Interviewer: The target is an anti-sigma factor antagonist: MTDPTLTATRRTHAGGATVLAVAGELDHHTAPELTRLIQEEPFGPALPVLIDLSGLTYCDSTGITVLIGADRQAREAGAPLVLVGVTADQMHVFRIIGLDQLFTFQPTVEDAIEALRA

The starting binder is a nanobody: DVQLVESGGGLVQPGGSLRLSCAASGRIPSHHPLGWFRQAPGKAREFVVAILGGHPLSDAVSLEGRFTISRDNAKNTVYLQINSLRPEDTAVYYCASFTLIIGVGRLGGFYYDYWGQGTLVTVSS

Computed backbone of the complex, before any changes:
């Protein structure tokens, strides 16, 4: 694996939240990489998870399915989940299909951390 | 070739219910959802509802929760239950195989593989 079309990384933010940063193309071929990372995440009520999509250049229905799965897993565990860095153009598509009402969104990781403290 | 066949349309009174079916034959991309669209006379075709990852996709506020989608994987069929029908629901209802794209500027939206022939729903006033 020398030139991945998707990069998905996990880090812990200073406030204790997990940040899953996604860059590149999230589609049928790359979705298993992110799915594995999400499945390995220990979701819990005191374990907020932020999925940073600011590096996302392409996402299709398979990629959206992975995000829906992450939200379901978080809800089942009582964990906060926030999508970060979604652009206005991307939000328009989410709104057409009603996912703007499913997911919680914040512009940046810092905004998400602030919102979680409230 | 791939065929999407809708059925279940008809004439109903306001407040009534209908269940539409869409049976898929042939090979469609396994990772592309099937969903429902509609086109009223003189209007653009619009998204109604789909199911993706086990989650129903719809603008529930605009549709007020009156539209429910379900899927029978064994029959490769999706269903649309329409309750509390209103005259403004009158339209040709289409089944489609599609994908959604987000991420590349203004190129986001629906990308369609196949359409059914449509089934007419008429709600009399």
């Amino acid at each position: 694996m020398t030139d991945p079309t998707l990069t998905a990384t996990r880090r812990t933010h200073a406030g204790g939240a997990t940040v899953l940063a996604v860059a590149g193309e999230l589609d049928h071929h790359t979705a298993p990489e992110l799915t594995r990372l999400i499945q390995e995440e220990p979701f819990g009520p005191a374990l907020p998870v932020l999925i940073d999509l600011s590096g996302l250049t392409y996402c299709d229905s398979t990629g959206i399915t992975v995000l829906i799965g992450a939200d379901r897993q978080a809800r089942e565990a009582g964990a906060p989940l926030v999508l970060v860095g979604v652009t206005a153009d991307q939000m328009h598509v989410f709104r057409i299909i009603g996912l703007d009402q499913l997911f919680t969104f914040q512009p940046t990781v810092e905004d998400a951390i602030e919102a979680l403290r409230a | 070739d791939v065929q999407l066949v809708e059925s279940g349309g008809g004439l109903v009174q306001p407040g009534g219910s209908l269940r539409l079916s869409c049976a898929a034959s042939g090979r469609i991309p396994s990772h592309h959802p099937l969903g429902w669209f509609r086109q009223a006379p003189g209007k653009a075709r619009e998204f109604v509802v789909a199911i993706l990852g086990g989650h129903p996709l719809s603008d529930a506020v605009s549709l007020e929760g009156r539209f429910t989608i379900s899927r029978d994987n064994a029959k490769n069929t999706v269903y649309l239950q329409i309750n509390s029908l209103r005259p403004e629901d009158t339209a040709v209802y289409y089944c489609a195989s599609f994908t959604l794209i987000i991420g590349v500027g203004r190129l986001g939206g629906f990308y369609y593989d196949y359409w059914g022939q449509g089934t007419l729903v008429t709600v009399s006033s």

Where does it sit?

Designer: On a largely helical surface, including the target's Ser61, Ile64, Ile68 and Ile97, and the loop around Cys59. Structures and binding effects here are all computed, not measured. Numbering is sequential along each chain, not an antibody scheme. Each mutant is compared with the reference, the best design so far.

Interviewer: What about glycine in place of the binder's Ile102, with glutamate in place of Arg106, both in CDR3?

Designer: Computed binding goes down sharply. Glycine keeps the backbone hydrogen bond to the target's Cys59 but loses isoleucine's packing against Cys59, Gln90, Val93 and Phe94. Neither residue at 106 makes steady contact, so the emptied hydrophobic patch is the likelier cause.

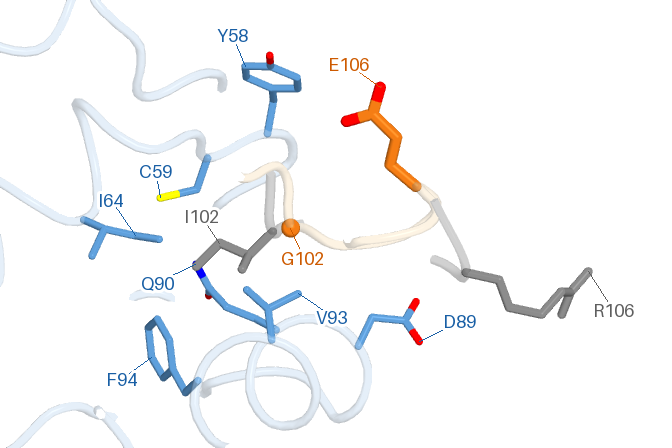
Glycine at 102 and glutamate at 106 with target Cys59, Val93 and Phe94; old side chains are gray, new ones orange and target residues blue. Each close-up shows one of several predicted models, with close polar atoms joined by dashes; the text goes by what most predictions agree on, which may be fewer bonds.

Interviewer: In CDR2, isoleucine in place of Leu52 and methionine in place of Leu57?

Designer: That is predicted to weaken binding. Leu52 rests against the target's Ser61, Ile64 and Ile68, which isoleucine only grazes, perhaps because it branches nearer the backbone. Methionine preserves contact with target Ile97 and Leu99.

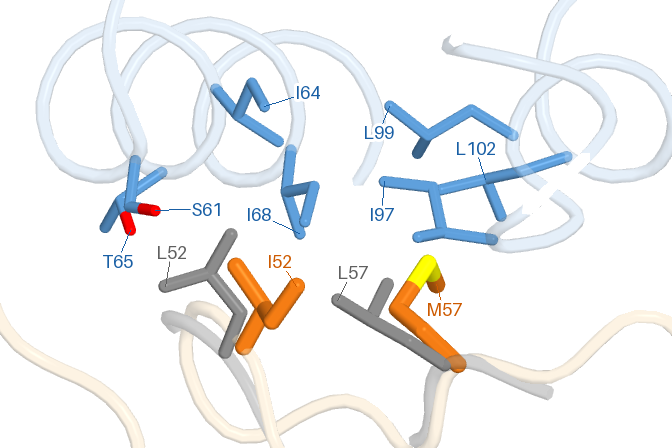
Isoleucine at 52 and methionine at 57 with target Ile64, Ile68 and Ile97.

Interviewer: Valine in place of Leu57, and glutamine in place of Gly103?

Designer: Computed binding holds level. Valine still reaches the target's Ile97 and Leu99, suggesting a smaller hydrophobic residue suffices. Glutamine adds packing on target Tyr58, without net benefit.

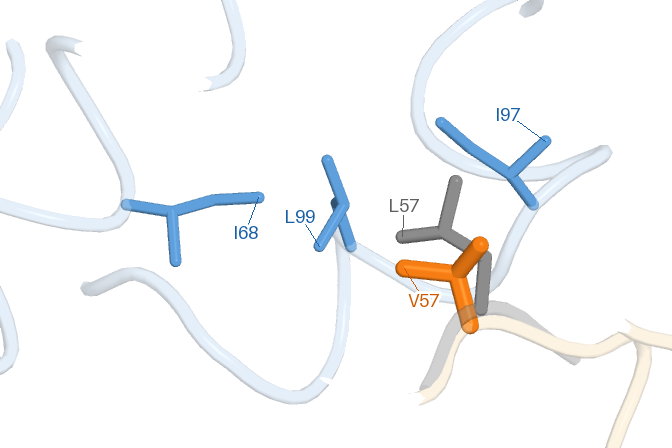
Valine at 57 with target Ile68, Ile97 and Leu99.

Interviewer: Phenylalanine in place of Leu52, and threonine in place of Ser58?

Designer: Little change is predicted. The ring keeps the target's Ser61 and Ile64, trading Ile68 for Ile97. Threonine retains serine's hydrogen bond to Ile97, which joins backbone to backbone.

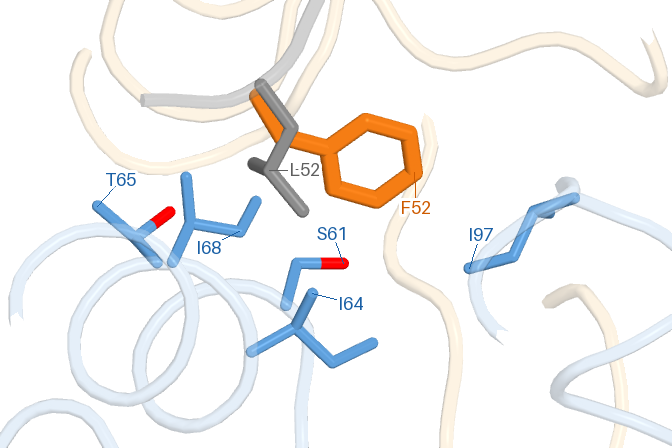
Phenylalanine at 52 with target Ser61, Ile64 and Ile97.

Interviewer: Glycine in place of Leu100, and valine in place of Gly105?

Designer: This mutant is predicted to destabilize the complex severely, and has no reliable placement. Leu100 lies against the target's Ile64 and Ile97 while its backbone hydrogen-bonds to Ser61. Removing that side chain may cost an anchor, though valine could also disturb the loop.

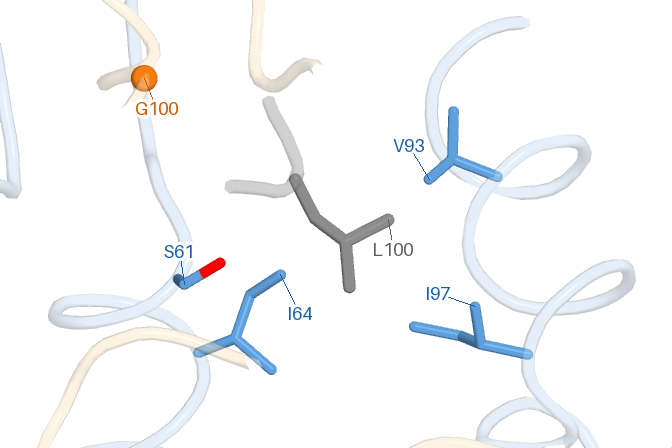
Glycine at 100, overlaid on the reference pose, with target Ser61, Ile64 and Ile97.

Interviewer: Valine in place of Leu52, and phenylalanine in place of Ile102?

Designer: Computed binding goes down. Valine, like isoleucine, merely brushes the target helix. Phenylalanine reaches target Leu56 and Ile64 but loses Val93. Either substitution could be responsible.

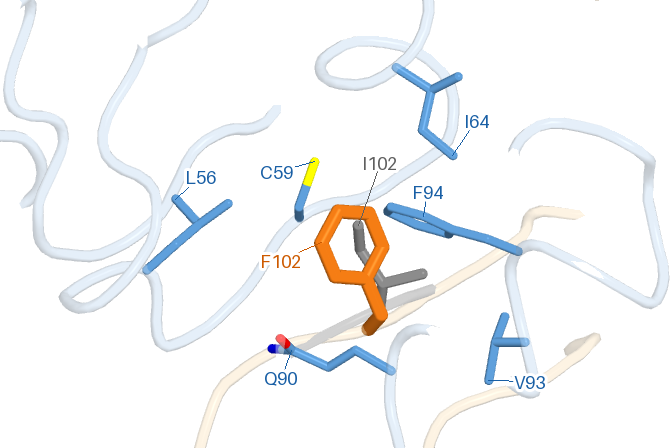
Phenylalanine at 102 with target Leu56, Ile64, Val93 and Phe94.

Interviewer: Serine in place of Leu100, and asparagine in place of Ile102?

Designer: The pair is predicted to weaken binding greatly. No trustworthy pose emerges, so the new contacts are unknown. Small polar side chains probably cover the target's Ile64, Phe94 and Ile97 poorly.

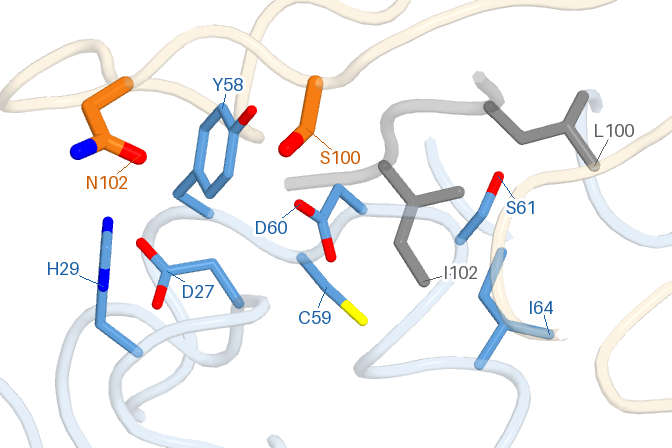
Serine at 100 and asparagine at 102, overlaid on the reference pose, with target Cys59, Ser61 and Ile64.

Interviewer: Isoleucine in place of Leu52, now with serine in place of Gly53?

Designer: It is predicted to destabilize the complex. Isoleucine again sits loosely. Serine touches the target's Thr65, but glycine's backbone hydrogen bond to Arg72 disappears. The recurring loose fit casts suspicion on position 52, without isolating it.

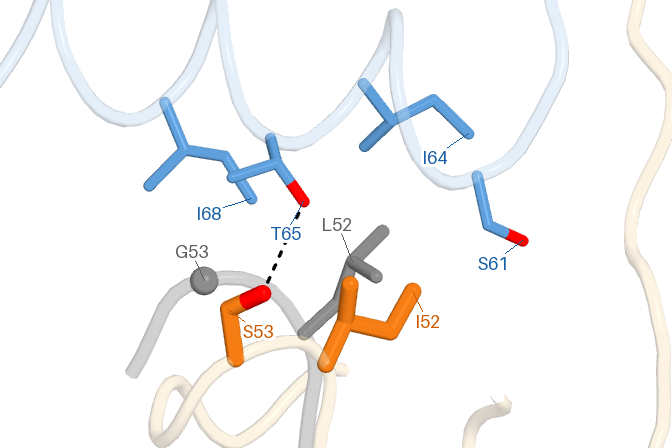
Isoleucine at 52 and serine at 53 with target Ser61, Thr65 and Ile68.

Interviewer: Asparagine in place of Thr99, and serine in place of Gly108?

Designer: Computed binding goes up, and this mutant becomes the reference. Asparagine hydrogen-bonds to the side chain and backbone of target Ser61, as threonine does, while serine hardly meets Val93. Binder framework residue Phe47 gains target Ile96, but other packing is lost, so the contacts don't clearly explain the gain.

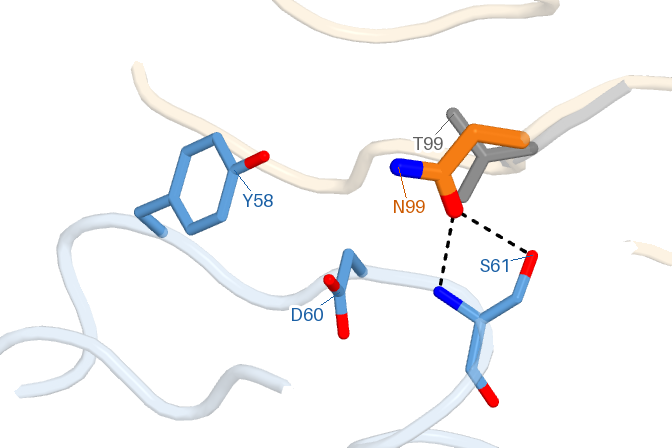
Asparagine at 99 with target Tyr58, Asp60 and Ser61.

Interviewer: Tryptophan in place of Leu52, and tyrosine in place of Phe110?

Designer: Computed binding drops steeply. Tryptophan adds the target's Ile97 and Leu99 and a hydrogen bond to Thr65, yet binder Ser58 loses its backbone bond to Ile97. Tyrosine keeps phenylalanine's contacts with target Ile96 and Ile97. The larger ring at 52 may displace CDR2, or tyrosine's hydroxyl may suit that hydrophobic surface poorly.

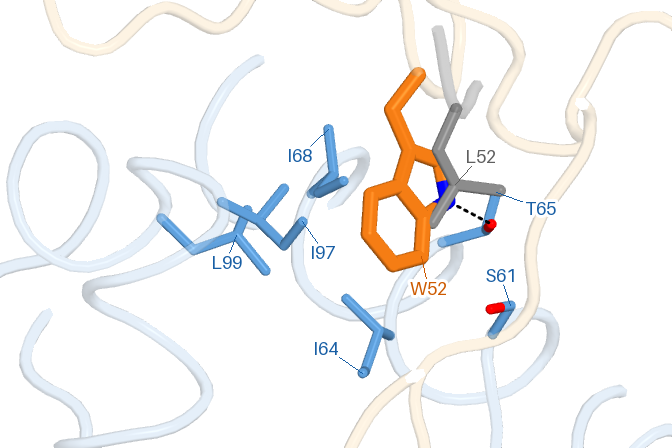
Tryptophan at 52 with target Thr65, Ile97 and Leu99.

Interviewer: Valine in place of His55, and glutamine in place of Ser58?

Designer: Predicted binding is essentially unchanged. Valine keeps the target's Ile68 but gives up its Leu102, and glutamine maintains the backbone bond to Ile97. Both positions seem tolerant.

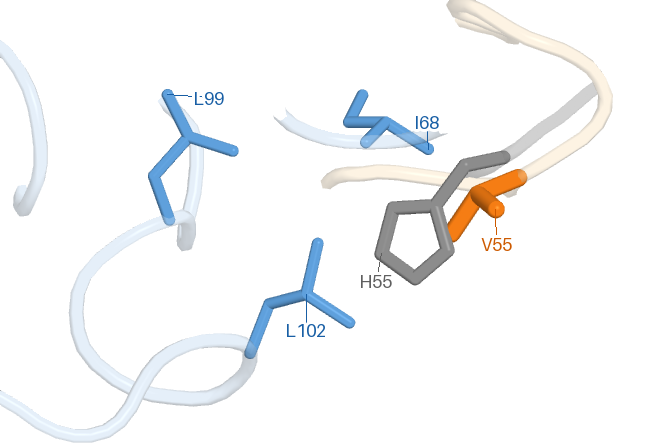
Valine at 55 with target Ile68, Leu99 and Leu102.

Interviewer: Phenylalanine in place of Gly53, and valine in place of Gly109?

Designer: Computed binding stays about the same. Phenylalanine keeps the backbone bond to target Arg72 and lies against Thr65, Ile68 and Arg72, while valine settles on Val93. Extra contact need not improve a prediction.

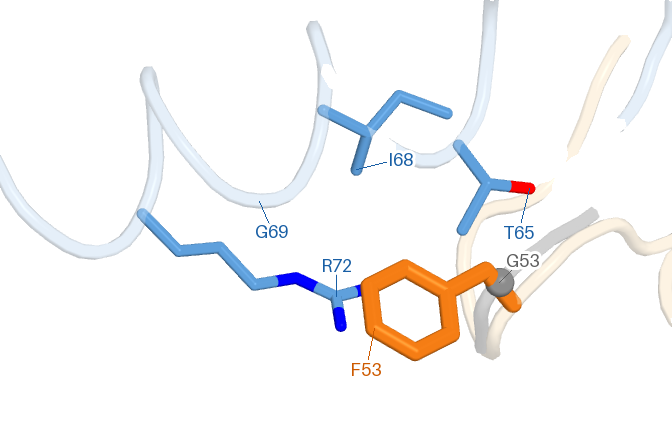
Phenylalanine at 53 with target Thr65, Ile68 and Arg72.

Interviewer: Tyrosine in place of Leu57, and glutamate in place of Ile102?

Designer: That is predicted to destabilize the complex greatly, and the nanobody docks differently. Tyrosine spreads beyond the target's Ile97 and Leu99 to Ile68, but glutamate makes no lasting contact. Burying a charge beside target Val93 and Phe94 would probably be costly.

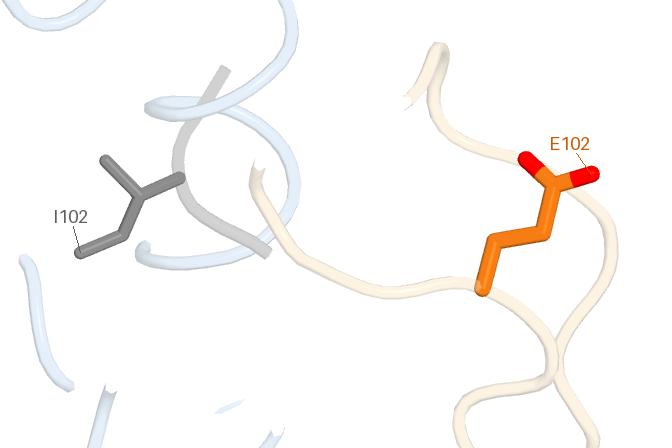
Glutamate at 102, with the old binder overlaid on the new pose and no target residue close enough to draw.

Interviewer: Proline in place of Ser58, and serine in place of Leu100?

Designer: Computed binding falls a long way. Proline lacks a backbone NH, and the hydrogen bond to target Ile97 vanishes. Serine at 100 keeps the backbone bonds to Ser61 but loses the packing on Ile64 and Ile97. Both losses could matter.

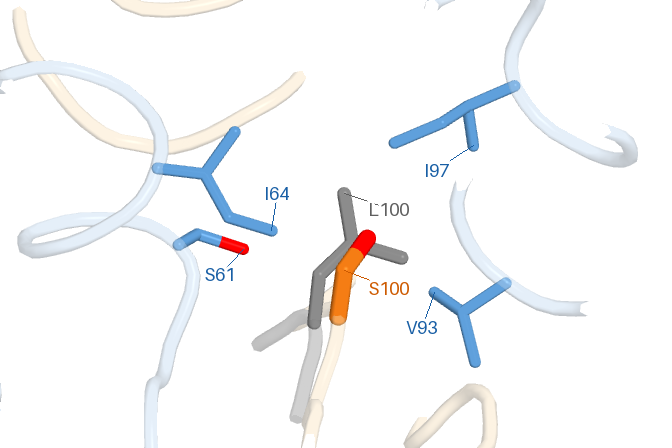
Serine at 100 with target Ser61, Ile64 and Ile97.

Interviewer: Leucine in place of Ile102, and alanine in place of Val104?

Designer: This is predicted to strengthen binding, giving a new reference. Leucine keeps isoleucine's contacts and restores packing on target Cys59, absent in the previous reference. Alanine exchanges packing on target Thr57 for a backbone hydrogen bond, and binder Ser108 now hydrogen-bonds to target Asp89. CDR3 may seat better, though neither substitution can be credited alone.

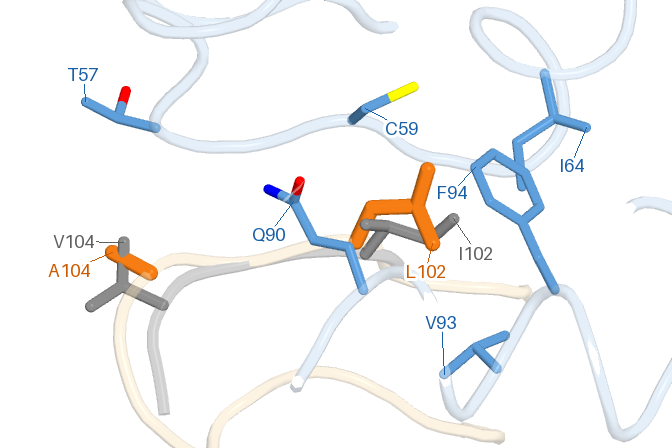
Leucine at 102 and alanine at 104 with target Thr57, Cys59 and Phe94.

Interviewer: Isoleucine in place of Leu100, and glycine in place of Arg106?

Designer: Computed binding hardly moves. Isoleucine preserves the bonds to target Ser61 and the packing on Ile64 and Ile97, so similar hydrophobic bulk appears sufficient. Position 106 only skims target Asp89 either way.

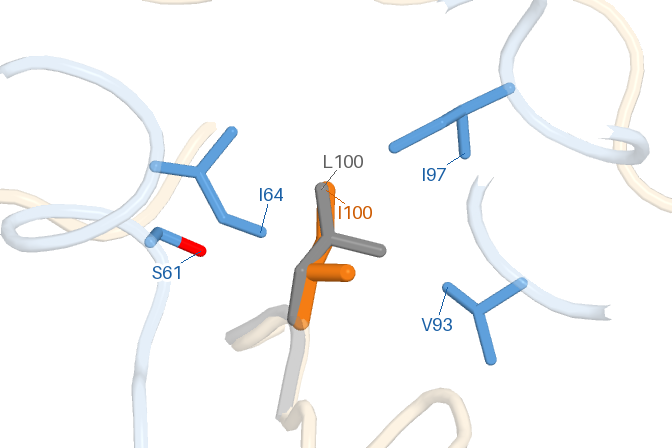
Isoleucine at 100 with target Ser61, Ile64 and Ile97.

Interviewer: Valine in place of Phe98, and alanine in place of Phe110?

Designer: These are predicted to weaken binding substantially. Alanine keeps target Ile96 but cannot reach Ile97. Position 98 has little target contact before or after, though its ring might support the loop from within.

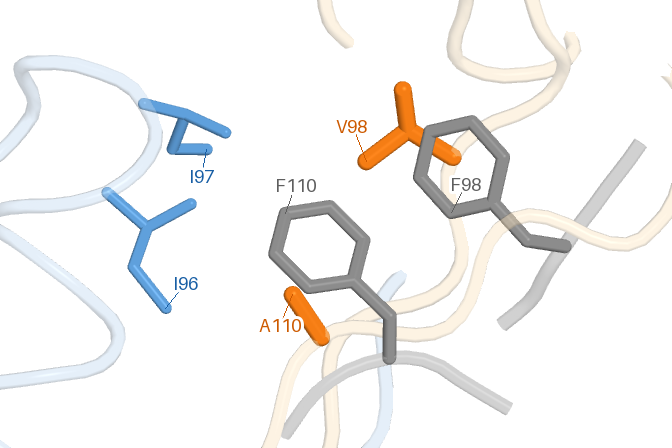
Valine at 98 and alanine at 110 with target Ile96 and Ile97.

Interviewer: Which design comes out best?

Designer: The one carrying Asn99, Leu102, Ala104 and Ser108. It is predicted to bind more strongly than the start, with a confidently modelled interface: DVQLVESGGGLVQPGGSLRLSCAASGRIPSHHPLGWFRQAPGKAREFVVAILGGHPLSDAVSLEGRFTISRDNAKNTVYLQINSLRPEDTAVYYCASFNLILGAGRLSGFYYDYWGQGTLVTVSS

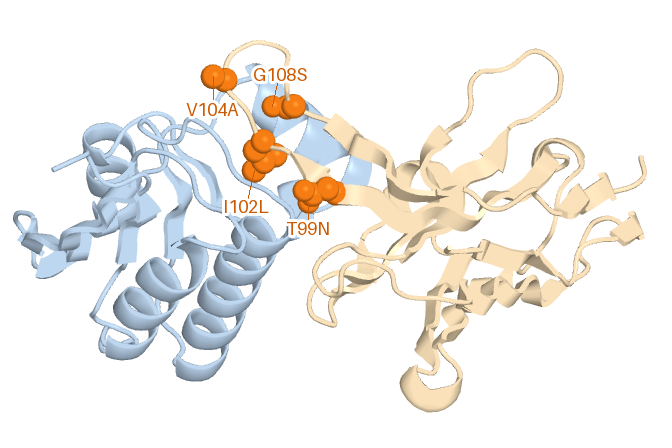
The final complex, target pale blue and binder pale orange, with side chains changed from the start as orange spheres.

Interviewer: What does this target want from a binder?

Designer: The predictions favor hydrophobic coverage framed by backbone hydrogen bonds. That means leucine or isoleucine at binder position 100 against target Ile64 and Ile97, the same kinds at 102 against Val93 and Phe94, phenylalanine at 110 over Ile96 and Ile97, and leucine or phenylalanine at 52. They favor keeping backbone bonds to the target's Thr57, Cys59, Ser61 and Ile97, with polar partners at binder positions 99 and 108 for Ser61 and Asp89.

Since substitutions come in pairs, the cautions are inferences: avoid tiny or polar residues at binder positions 100 and 102, charge at 102, proline at 58, alanine or tyrosine at 110, and valine, isoleucine or tryptophan at 52.